# Editing a minibinder against a Eubacteriales glycosyltransferase

The starting design was a helical minibinder of 90 residues, set against a loop-rich face of a glycosyltransferase from Eubacteriales.

Target: MFTFEEKDSVPLFIMTDDTGIIQHSVFSVPDPNSGYTTDDNARALITAVMLYEKFKSEKYIKLIFTYTSFLLYAQNKRGTFKNFMAYNRNFIEEEGSEDCFGRCLWSLGYTLQSKIIPSSIKHAVENMISKALPNVKSLSYTHSKAYCLLGLNLIYSELLETSPTFKISKNTVKEDITMLSDSLVKNFKCYSSDSWKWFENSLTYGNGIFPWCLLKSSNTLNNREYLNIALEALNFLEQQCFKQDYFKPIGNNGWFKRNDSHPCEFDEQPLETCGTALMYMEAYKLLKDTKYLDKAKLCYEWFLGKNSAKKSLVDSFTRGGTDGIMENEMNLNQGAESIIAKILTELLLSKCIDF

Starting binder: MKELEKQKEKFREFVKRKGLSEKAYERLTEIVVKYSDVGPEFAAYLYKFFIYELHEKSPYQVTDEMIDELEKIAKKNYEFYKRLKEEEKR

Predicted structure:
């Protein structure tokens, strides 16, 4: 049975105004001085689409319109996305990072493939994807390529199931998936050794996305090499992120570099929890081995107190996920990234398991 | 002003935690200063931009070449912001 209730979505509404989701909070209270980011609004869009799929309530469709409109306003003439918007609703930049671009393409791909989303929203999303796609070949950063692959695999899945009614070529998308996946494989082969099964010389932020995107590509293209590399990386990350009986993400105060004796311990961030859980759920979906589901549940239990601090990251009033675990205290703020991380983790688990 | 000092302090803390070299810190700070004549809002943005761009990178990846690429983006966004402010004066 599902354990996620509609009231668990309340933090998303607290943080969202008529323009989009606000970036930061002071505890549970949105901080307008922080403004907005397009990458938070992109991830909020994915979350709102999942909520709408689950509950079909009108309030979630309103969020979908708000976040889609934000992305539409953010997209520049080249098809990339501005990221930082001040509270006065002006973007401060013409072009955001490659990571922002990849997260936008991921969110647009998720929205496109959803069966419940109205066609008028899908048409706008399709136009934005069409404008974005020419930029895929110029991506240079590995994390950005990985986020982009999440989106491309979702886009390709939808293109296989429907007649093309606009100018997104499924052959071009397939070529882009192959190109970016091969780039990650090349990195893996370049950096990996018997003791270091990874894509770079360090484990940093968003680590779960690398095995996750290759799992998706392996399924899309029926490619065993992508699958094998994804599983080697998954196993390596697993060795770094679990204590005997709880999830312990790599700390952001130093990460885990090749030749370090152990990973940095703090701060522990909800995004790592969410990304690792999503990686395991993709492995479970693909391979049907319940060990991956068990690991995803263990990641989620990190929010509930099965963590290094033995304290909950869930606000008892708002039910929102808090910003993480610092060395000497809990971070009780409830920023956009953190509330989304908790809700996404819960929604994914509720789809696949009875609680 | 208050926001700029907050972002500058966050950037100092970030550089220390990331383990970036003092040379990298100096180069990135010089870029902020170079493009700060359009006001403190854009300078604060540049600190946020550098944190966002470098957050997912290892210290090995923060090379002079990467900083050069970041400056190209900063310059492009500076020219955009400068035009925006000139249009507001009309």
């Amino acid at each position: 049975m599902f354990t996620f209730e509609e009231k668990d979505s309340v933090p998303l509404f607290i943080m969202t105004d008529d323009t989009g989701i606000i970036q930061h909070s002071v505890f549970s209270v949105p901080d307008p001085n922080s403004g907005y980011t397009t990458d938070d609004n992109a991830r909020a869009l994915i979350t709102a689409v999942m909520l709408y799929e689950k509950f079909k309530s009108e309030k979630y469709i309103k969020l979908i319109f708000t976040y889609t409109s934000f992305l539409l306003y953010a997209q520049n003439k080249r098809g990339t996305f501005k990221n930082f918007m001040a509270y006065n609703r002006n973007f401060i930049e013409e072009e955001g990072s490659e990571d922002c671009f990849g997260r936008c393409l991921w969110s647009l791909g998720y929205t496109l493939q959803s069966k419940i989303i109205p066609s008028s929203i899908k048409h706008a999303v399709e136009n934005m994807i069409s404008k974005a796609l020419p930029n895929v070949k110029s991506l240079s950063y590995t994390h950005s390529k990985a986020y982009c692959l999440l989106g491309l695999n979702l886009i390709y899945s939808e293109l296989l199931e429907t007649s093309p009614t606009f100018k997104i070529s499924k052959n071009t998308v397939k070529e882009d998936i192959t190109m970016l996946s091969d780039s990650l494989v090349k990195n893996f082969k370049c950096y990996s050794s018997d003791s270091w099964k990874w894509f770079e010389n360090s484990l940093t932020y968003g680590n779960g996305i690398f095995p996750w995107c290759l799992l998706k590509s392996s399924n899309t293209l029926n490619n065993r090499e992508y699958l094998n590399i994804a599983l080697e990386a998954l196993n390596f990350l697993e060795q770094q992120c679990f204590k005997q009986d709880y999830f312990k993400p790599i700390g952001n105060n130093g990460w885990f570099k090749r030749n370090d004796s152990h990973p940095c311990e703090f701060d522990e961030q909800p995004l790592e929890t969410c990304g690792t859980a999503l990686m395991y759920m993709e492995a479970y979906k693909l391979l049907k081995d319940t060990k991956y589901l068990d690991k995803a549940k263990l990641c989620y239990e990190w929010f509930l107190g099965k963590n290094s601090a033995k304290k909950s990251l869930v606000d008892s009033f708002t039910r929102g996920g808090t910003d993480g675990i610092m060395e000497n205290e809990m971070n009780l703020n409830q920023g956009a990234e953190s509330i989304i991380a908790k809700i996404l983790t819960e929604l994914l688990l509720s789809k696949c398991i009875d609680f | 002003m208050k926001e700029l000092e907050k972002q500058k302090e966050k950037f100092r803390e970030f550089v220390k935690r990331k383990g970036l070299s003092e040379k990298a810190y100096e180069r990135l700070t010089e870029i902020v200063v170079k493009y700060s004549d359009v006001g403190p809002e854009f300078a604060a943005y540049l600190y946020k931009f550098f944190i966002y761009e470098l957050h997912e990178k290892s210290p090995y990846q923060v090379t002079d070449e990467m900083i050069d690429e970041l400056e190209k983006i900063a310059k492009k966004n500076y020219e955009f912001y400068k035009r925006l402010k000139e249009e507001e004066k009309r």

Helices 3 and 4 lay against the target's Phe84, Ile92 and an acidic run from Glu93 to Glu95. The loop between them reached toward the target's Tyr141 and Tyr205, while helix 1 met its Asn253 and Trp255. All structures and outcomes here are unverified predictions, computed rather than measured.

## H55E+M66Q+I73K

His55, in helix 3, rested on the target's Tyr205; in helix 4, Met66 met its Tyr141 and Ile73 grazed its Glu95. These edits left predicted affinity about where it was, so the start remained the baseline. Glu55 still touched Tyr205, Gln66 added a hydrogen bond to Tyr141, and Lys73 brushed the target's Glu98. The effects may have been small, or may have cancelled.

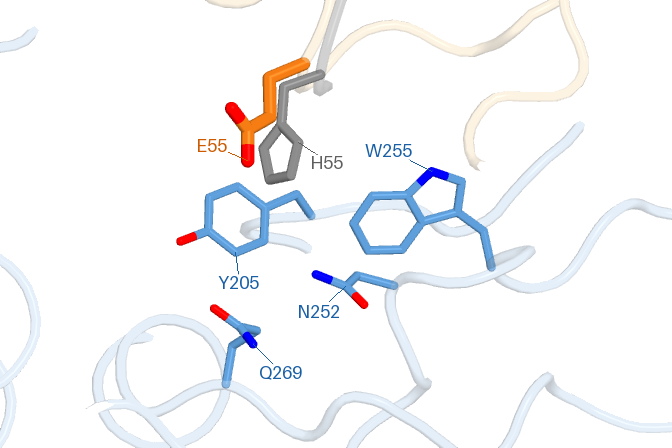
H55E, with the old side chain gray, the new one orange, and the target's Tyr205, Asn252, Trp255 and Gln269 blue. The close-ups each come from a single predicted structure, whose polar contacts are dashed; only those that persist from model to model count as bonds in the text.

## H55Y+E56R+N77L

Next to His55, the loop's Glu56 formed a salt bridge with the target's Arg103. Asn77, in helix 4, hydrogen-bonded to the acidic run's backbone. The predicted effect of editing all three was much weaker binding, and the baseline stood. No reliable pose emerged. Arg56 may have repelled Arg103, and a leucine side chain cannot make Asn77's bonds.

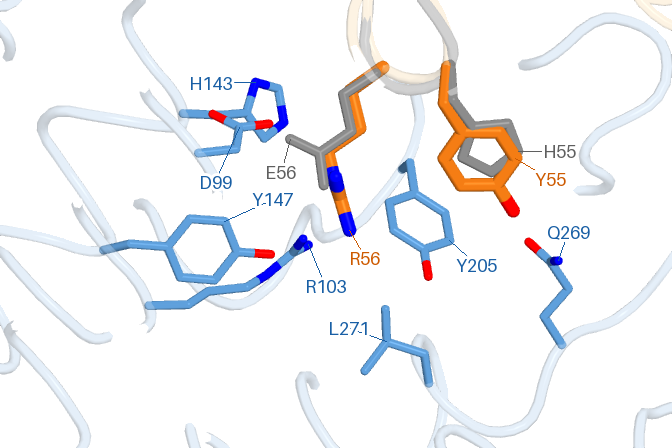
E56R and H55Y, overlaid on the earlier pose near the target's Asp99, Arg103 and Tyr205.

## H55Y

This mutant changed only His55, the neighbour of the target's Tyr205. As a result, predicted affinity increased greatly, and it became the baseline. Tyr55 kept that contact, added the target's Trp255, and hydrogen-bonded to its Asn252 and Gln269. The longer, hydroxyl-tipped side chain apparently suited a site both aromatic and polar. That pointed to E56R, N77L or both as the previous mutant's problem.

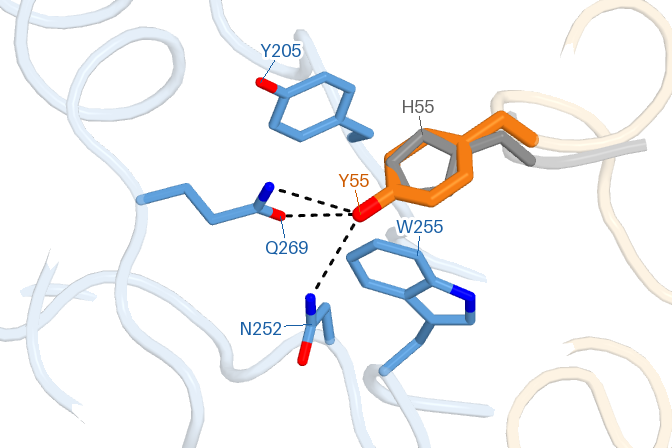
H55Y among the target's Tyr205, Asn252, Trp255 and Gln269.

## E41M+P59L

Glu41, in helix 3, leaned on the target's Ile92, and the loop's Pro59 on its Lys257. Once both were replaced, the binder was expected to grip far more loosely than the baseline, which stayed. Met41 only skimmed Ile92 and nearby residues, Leu59 had no stable partner, and the binder's Tyr52 lost its bond to the target's Arg103. Lost packing or a floppier loop could have been responsible.

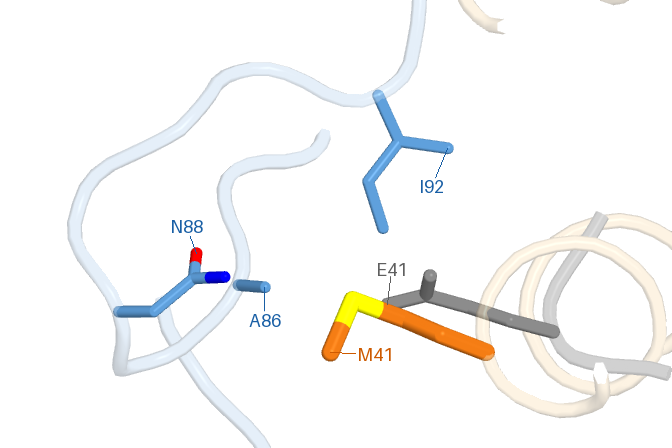
E41M beside the target's Ala86, Asn88 and Ile92.

## Y45N

Tyr45, in helix 3, covered the target's Phe84, Ile92 and Glu93, hydrogen-bonding to the last. This edit sharply weakened modelled affinity and was dropped. The mutant could not be placed with confidence. Asparagine was probably too small and polar to cover that largely hydrophobic patch.

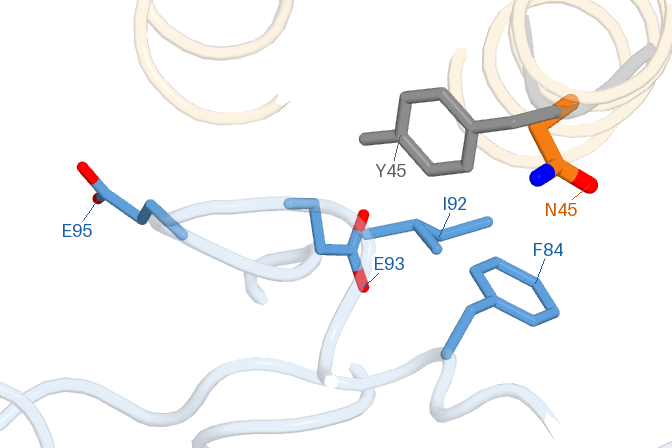
Y45N beside the target's Phe84, Ile92 and Glu93.

## R17N+Y60S+Y81L

Arg17 in helix 1, Tyr60 in the loop and Tyr81 in helix 4 touched the target's Asn253, Asn201 and Ile92, respectively. The predicted effect was far weaker binding, so none of the edits was kept. Shrinking three side chains plausibly removed too much packing, but without a dependable pose the cause stayed open.

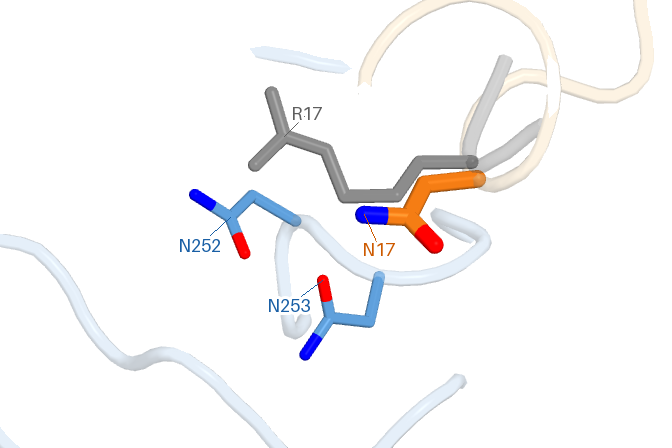
R17N, overlaid on the earlier pose near the target's Asn252 and Asn253.

## K57P

The loop's Lys57 made a salt bridge with the target's Asp99 and lay along its Tyr141. With this edit, computed affinity decreased, and the baseline held. Pro57 merely brushed the target's His143 and Thr204, so losing the charge pair and packing was the likely cost.

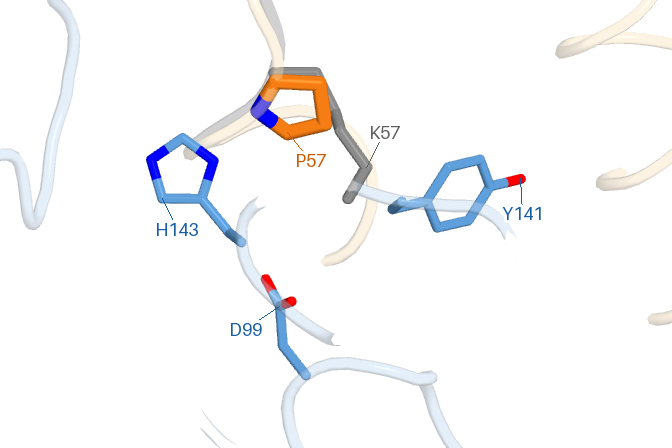
K57P near the target's Asp99, Tyr141 and His143.

## K48M+S58R

Lys48, in helix 3, pressed on the target's Phe84, and the loop's Ser58 hydrogen-bonded to its Ser202. After these edits, the modelled grip was much looser, and both were discarded. No trustworthy pose remained. Arginine may have crowded the serine's site, although K48M could also have contributed.

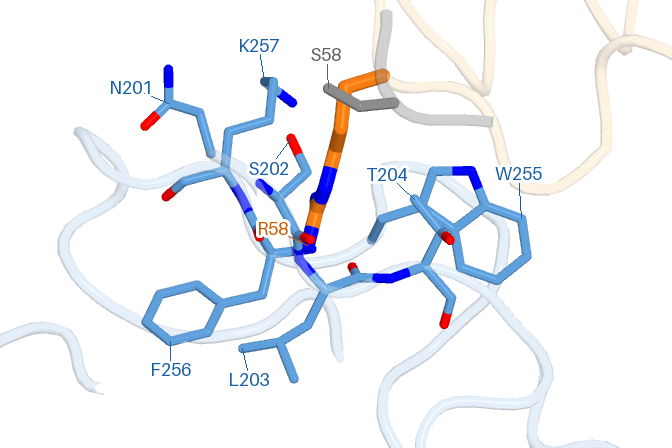
S58R, overlaid on the earlier pose near the target's Ser202, Thr204 and Trp255.

## Y60D+M66K+E69K

The loop's Tyr60 sat against the target's Asn201; in helix 4, Met66 touched its Tyr141, which Glu69 scarcely reached. Together the edits improved predicted affinity, giving a new baseline. Asp60 hydrogen-bonded to Asn201, Lys66 spanned the target's Ser140 and Tyr141, and Lys69 made only glancing contacts. The new bond and a more positive helix near an acidic surface may both have helped.

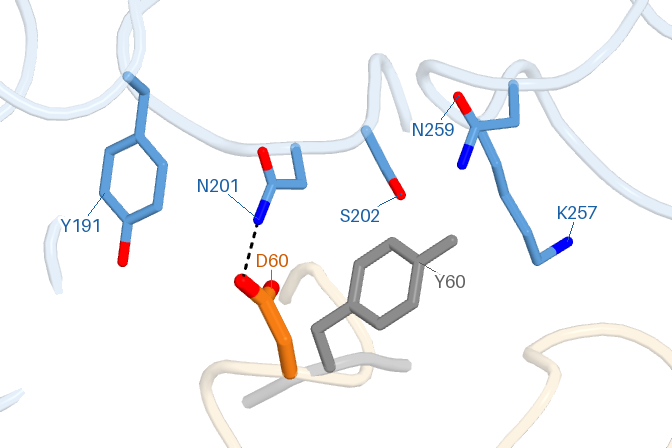
Y60D near the target's Tyr191, Asn201 and Lys257.

## K69H+F80S

In helix 4, Lys69 grazed the target's Ser138 and Ser140, while Phe80 covered its Ile92, Glu93 and Glu94. The expected effect was weaker binding, and the baseline stayed. His69 remained peripheral, and Ser80 hardly reached Glu94. Losing the aromatic cover seemed the likelier cause, though neither edit was tried alone.

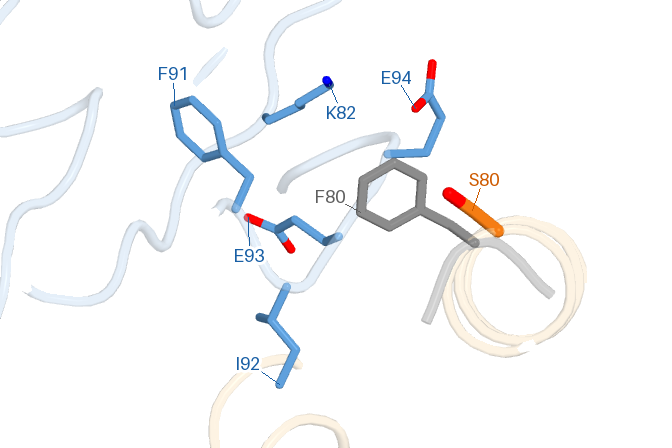
F80S beside the target's Ile92, Glu93 and Glu94.

## K57I+N77H

The loop's Lys57 still paired with the target's Asp99, and Asn77 in helix 4 bonded to the backbone of its Glu94 and Glu95. As a result of these edits, predicted affinity fell steeply, and neither was retained. Ile57 touched only the target's Tyr141, and His77 kept the Glu95 bond but lost the one to Glu94. Those polar losses probably outweighed new bonds from the binder's Arg17.

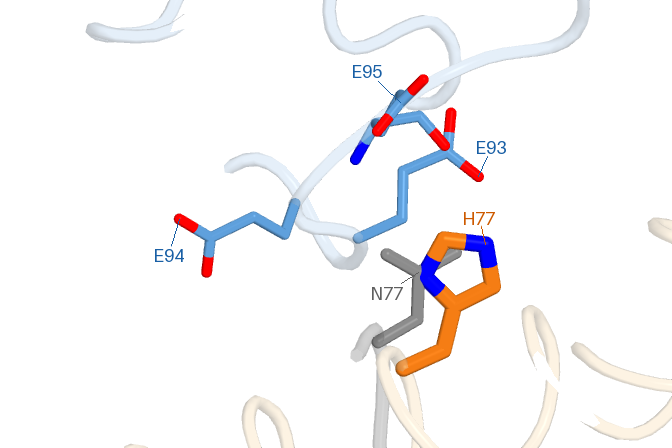
N77H beside the target's Glu93, Glu94 and Glu95.

## F49R+K57P

Phe49, in helix 3, rested on the target's Gly96, while the loop's Lys57 held its bridge to the target's Asp99. Once both were changed, the binder was predicted to grip more tightly, and this mutant became the baseline. Arg49 formed a salt bridge with the target's Glu93 and hydrogen-bonded to its backbone at Glu95 and Gly96. Pro57 settled on the target's Tyr141. Since K57P alone had hurt an earlier baseline, arginine's fit to the acidic loop probably drove the gain.

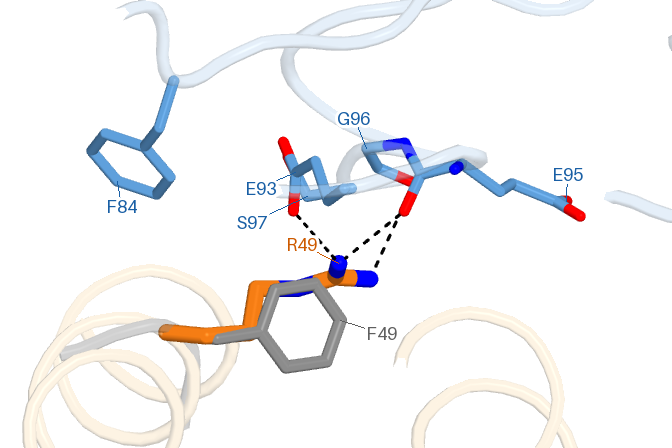
F49R among the target's Glu93, Glu95 and Gly96.

## R17W

Arg17, in helix 1, lay against the target's Asn253. The edit left computed affinity essentially unchanged and was not adopted. Trp17 met the target's Asn252 and Trp255 instead, apparently an even trade.

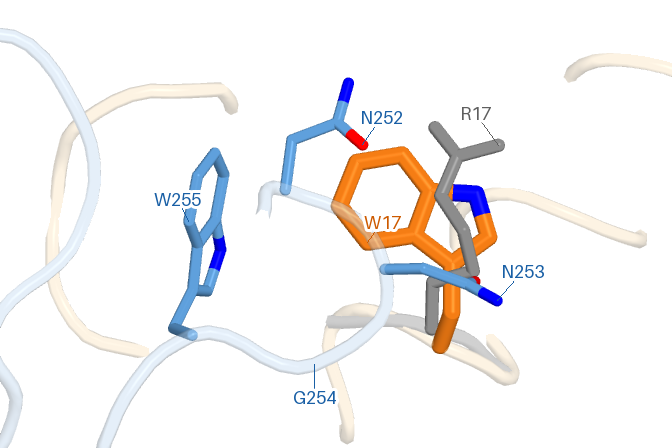
R17W near the target's Asn252, Asn253 and Trp255.

## D60N+K69S

The loop's Asp60 bonded to the target's Asn201. Lys69, in helix 4, by now formed a salt bridge with the target's Glu98 and bonded to its Ser138 backbone. The modelled effect was weaker binding, so the baseline remained. Neither replacement kept a steady contact, and the binder's Tyr55 lost its hydrogen bonds. Any of these losses could have mattered.

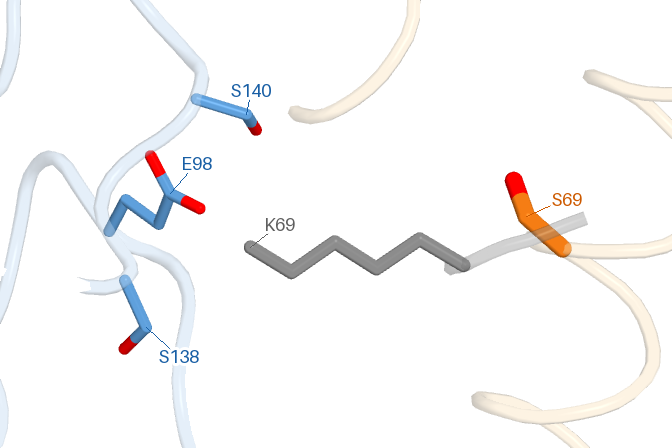
K69S near the target's Glu98, Ser138 and Ser140.

## K18Y+P57Y

Lys18, in helix 1, skirted the target's Thr204, Trp255 and Lys257, and the loop's Pro57 touched its Tyr141. With two tyrosines substituted, predicted affinity decreased, and the mutant was set aside. Tyr18 stayed marginal, while Tyr57 added packing against the target's Asp99 and His143. Hydrogen bonds shifted at the binder's Glu53 and Ser58, but the contacts did not clearly explain the decline.

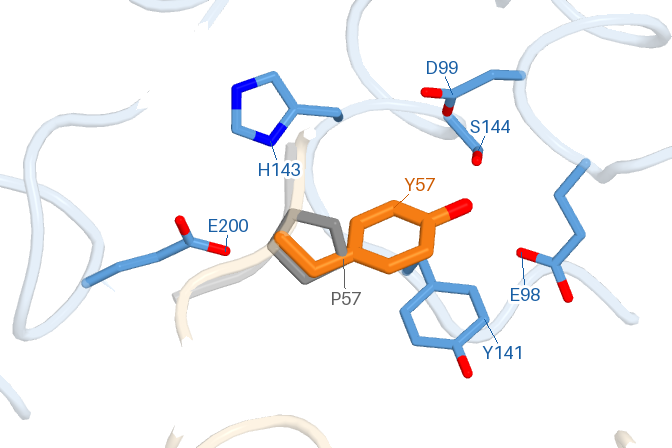
P57Y near the target's Asp99, Tyr141 and His143.

## H55Y+Y60D+M66K+E69K+F49R+K57P

The best design overall carried these six edits and was predicted to bind far better than the start, with a confidently modelled interface.

Final binder: MKELEKQKEKFREFVKRKGLSEKAYERLTEIVVKYSDVGPEFAAYLYKRFIYELYEPSPDQVTDEKIDKLEKIAKKNYEFYKRLKEEEKR

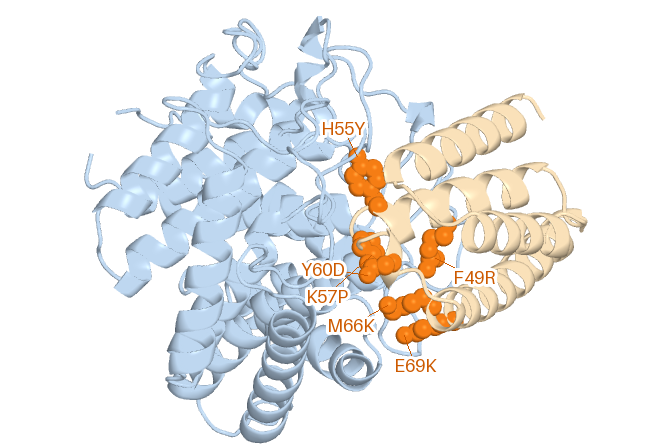
The final complex, with the target pale blue, the binder pale orange, and side chains that differ from the start as orange spheres.

So what did this target want? The predictions most clearly favored two binder tyrosines: Tyr45 over the target's Phe84 and Ile92, and Tyr55 against its Tyr205 and Trp255, with polar partners in reach. Combined edits suggested keeping an aromatic Phe80 and meeting the acidic run with Arg49 and Asn77, both donating hydrogen bonds to its backbone. They also favored Lys66 and Lys69 in helix 4, and a binder loop with acidic Glu56 facing the target's Arg103, a small Ser58 and a hydrogen-bonding Asp60.

Binder position 17 tolerated tryptophan, while proline at 57 came out ahead only alongside Arg49. The predictions argued against a small polar residue at 45 and, less directly, against shrinking Phe80, replacing Asn77, changing Glu41 and Pro59 together, or putting arginine at 56 or 58.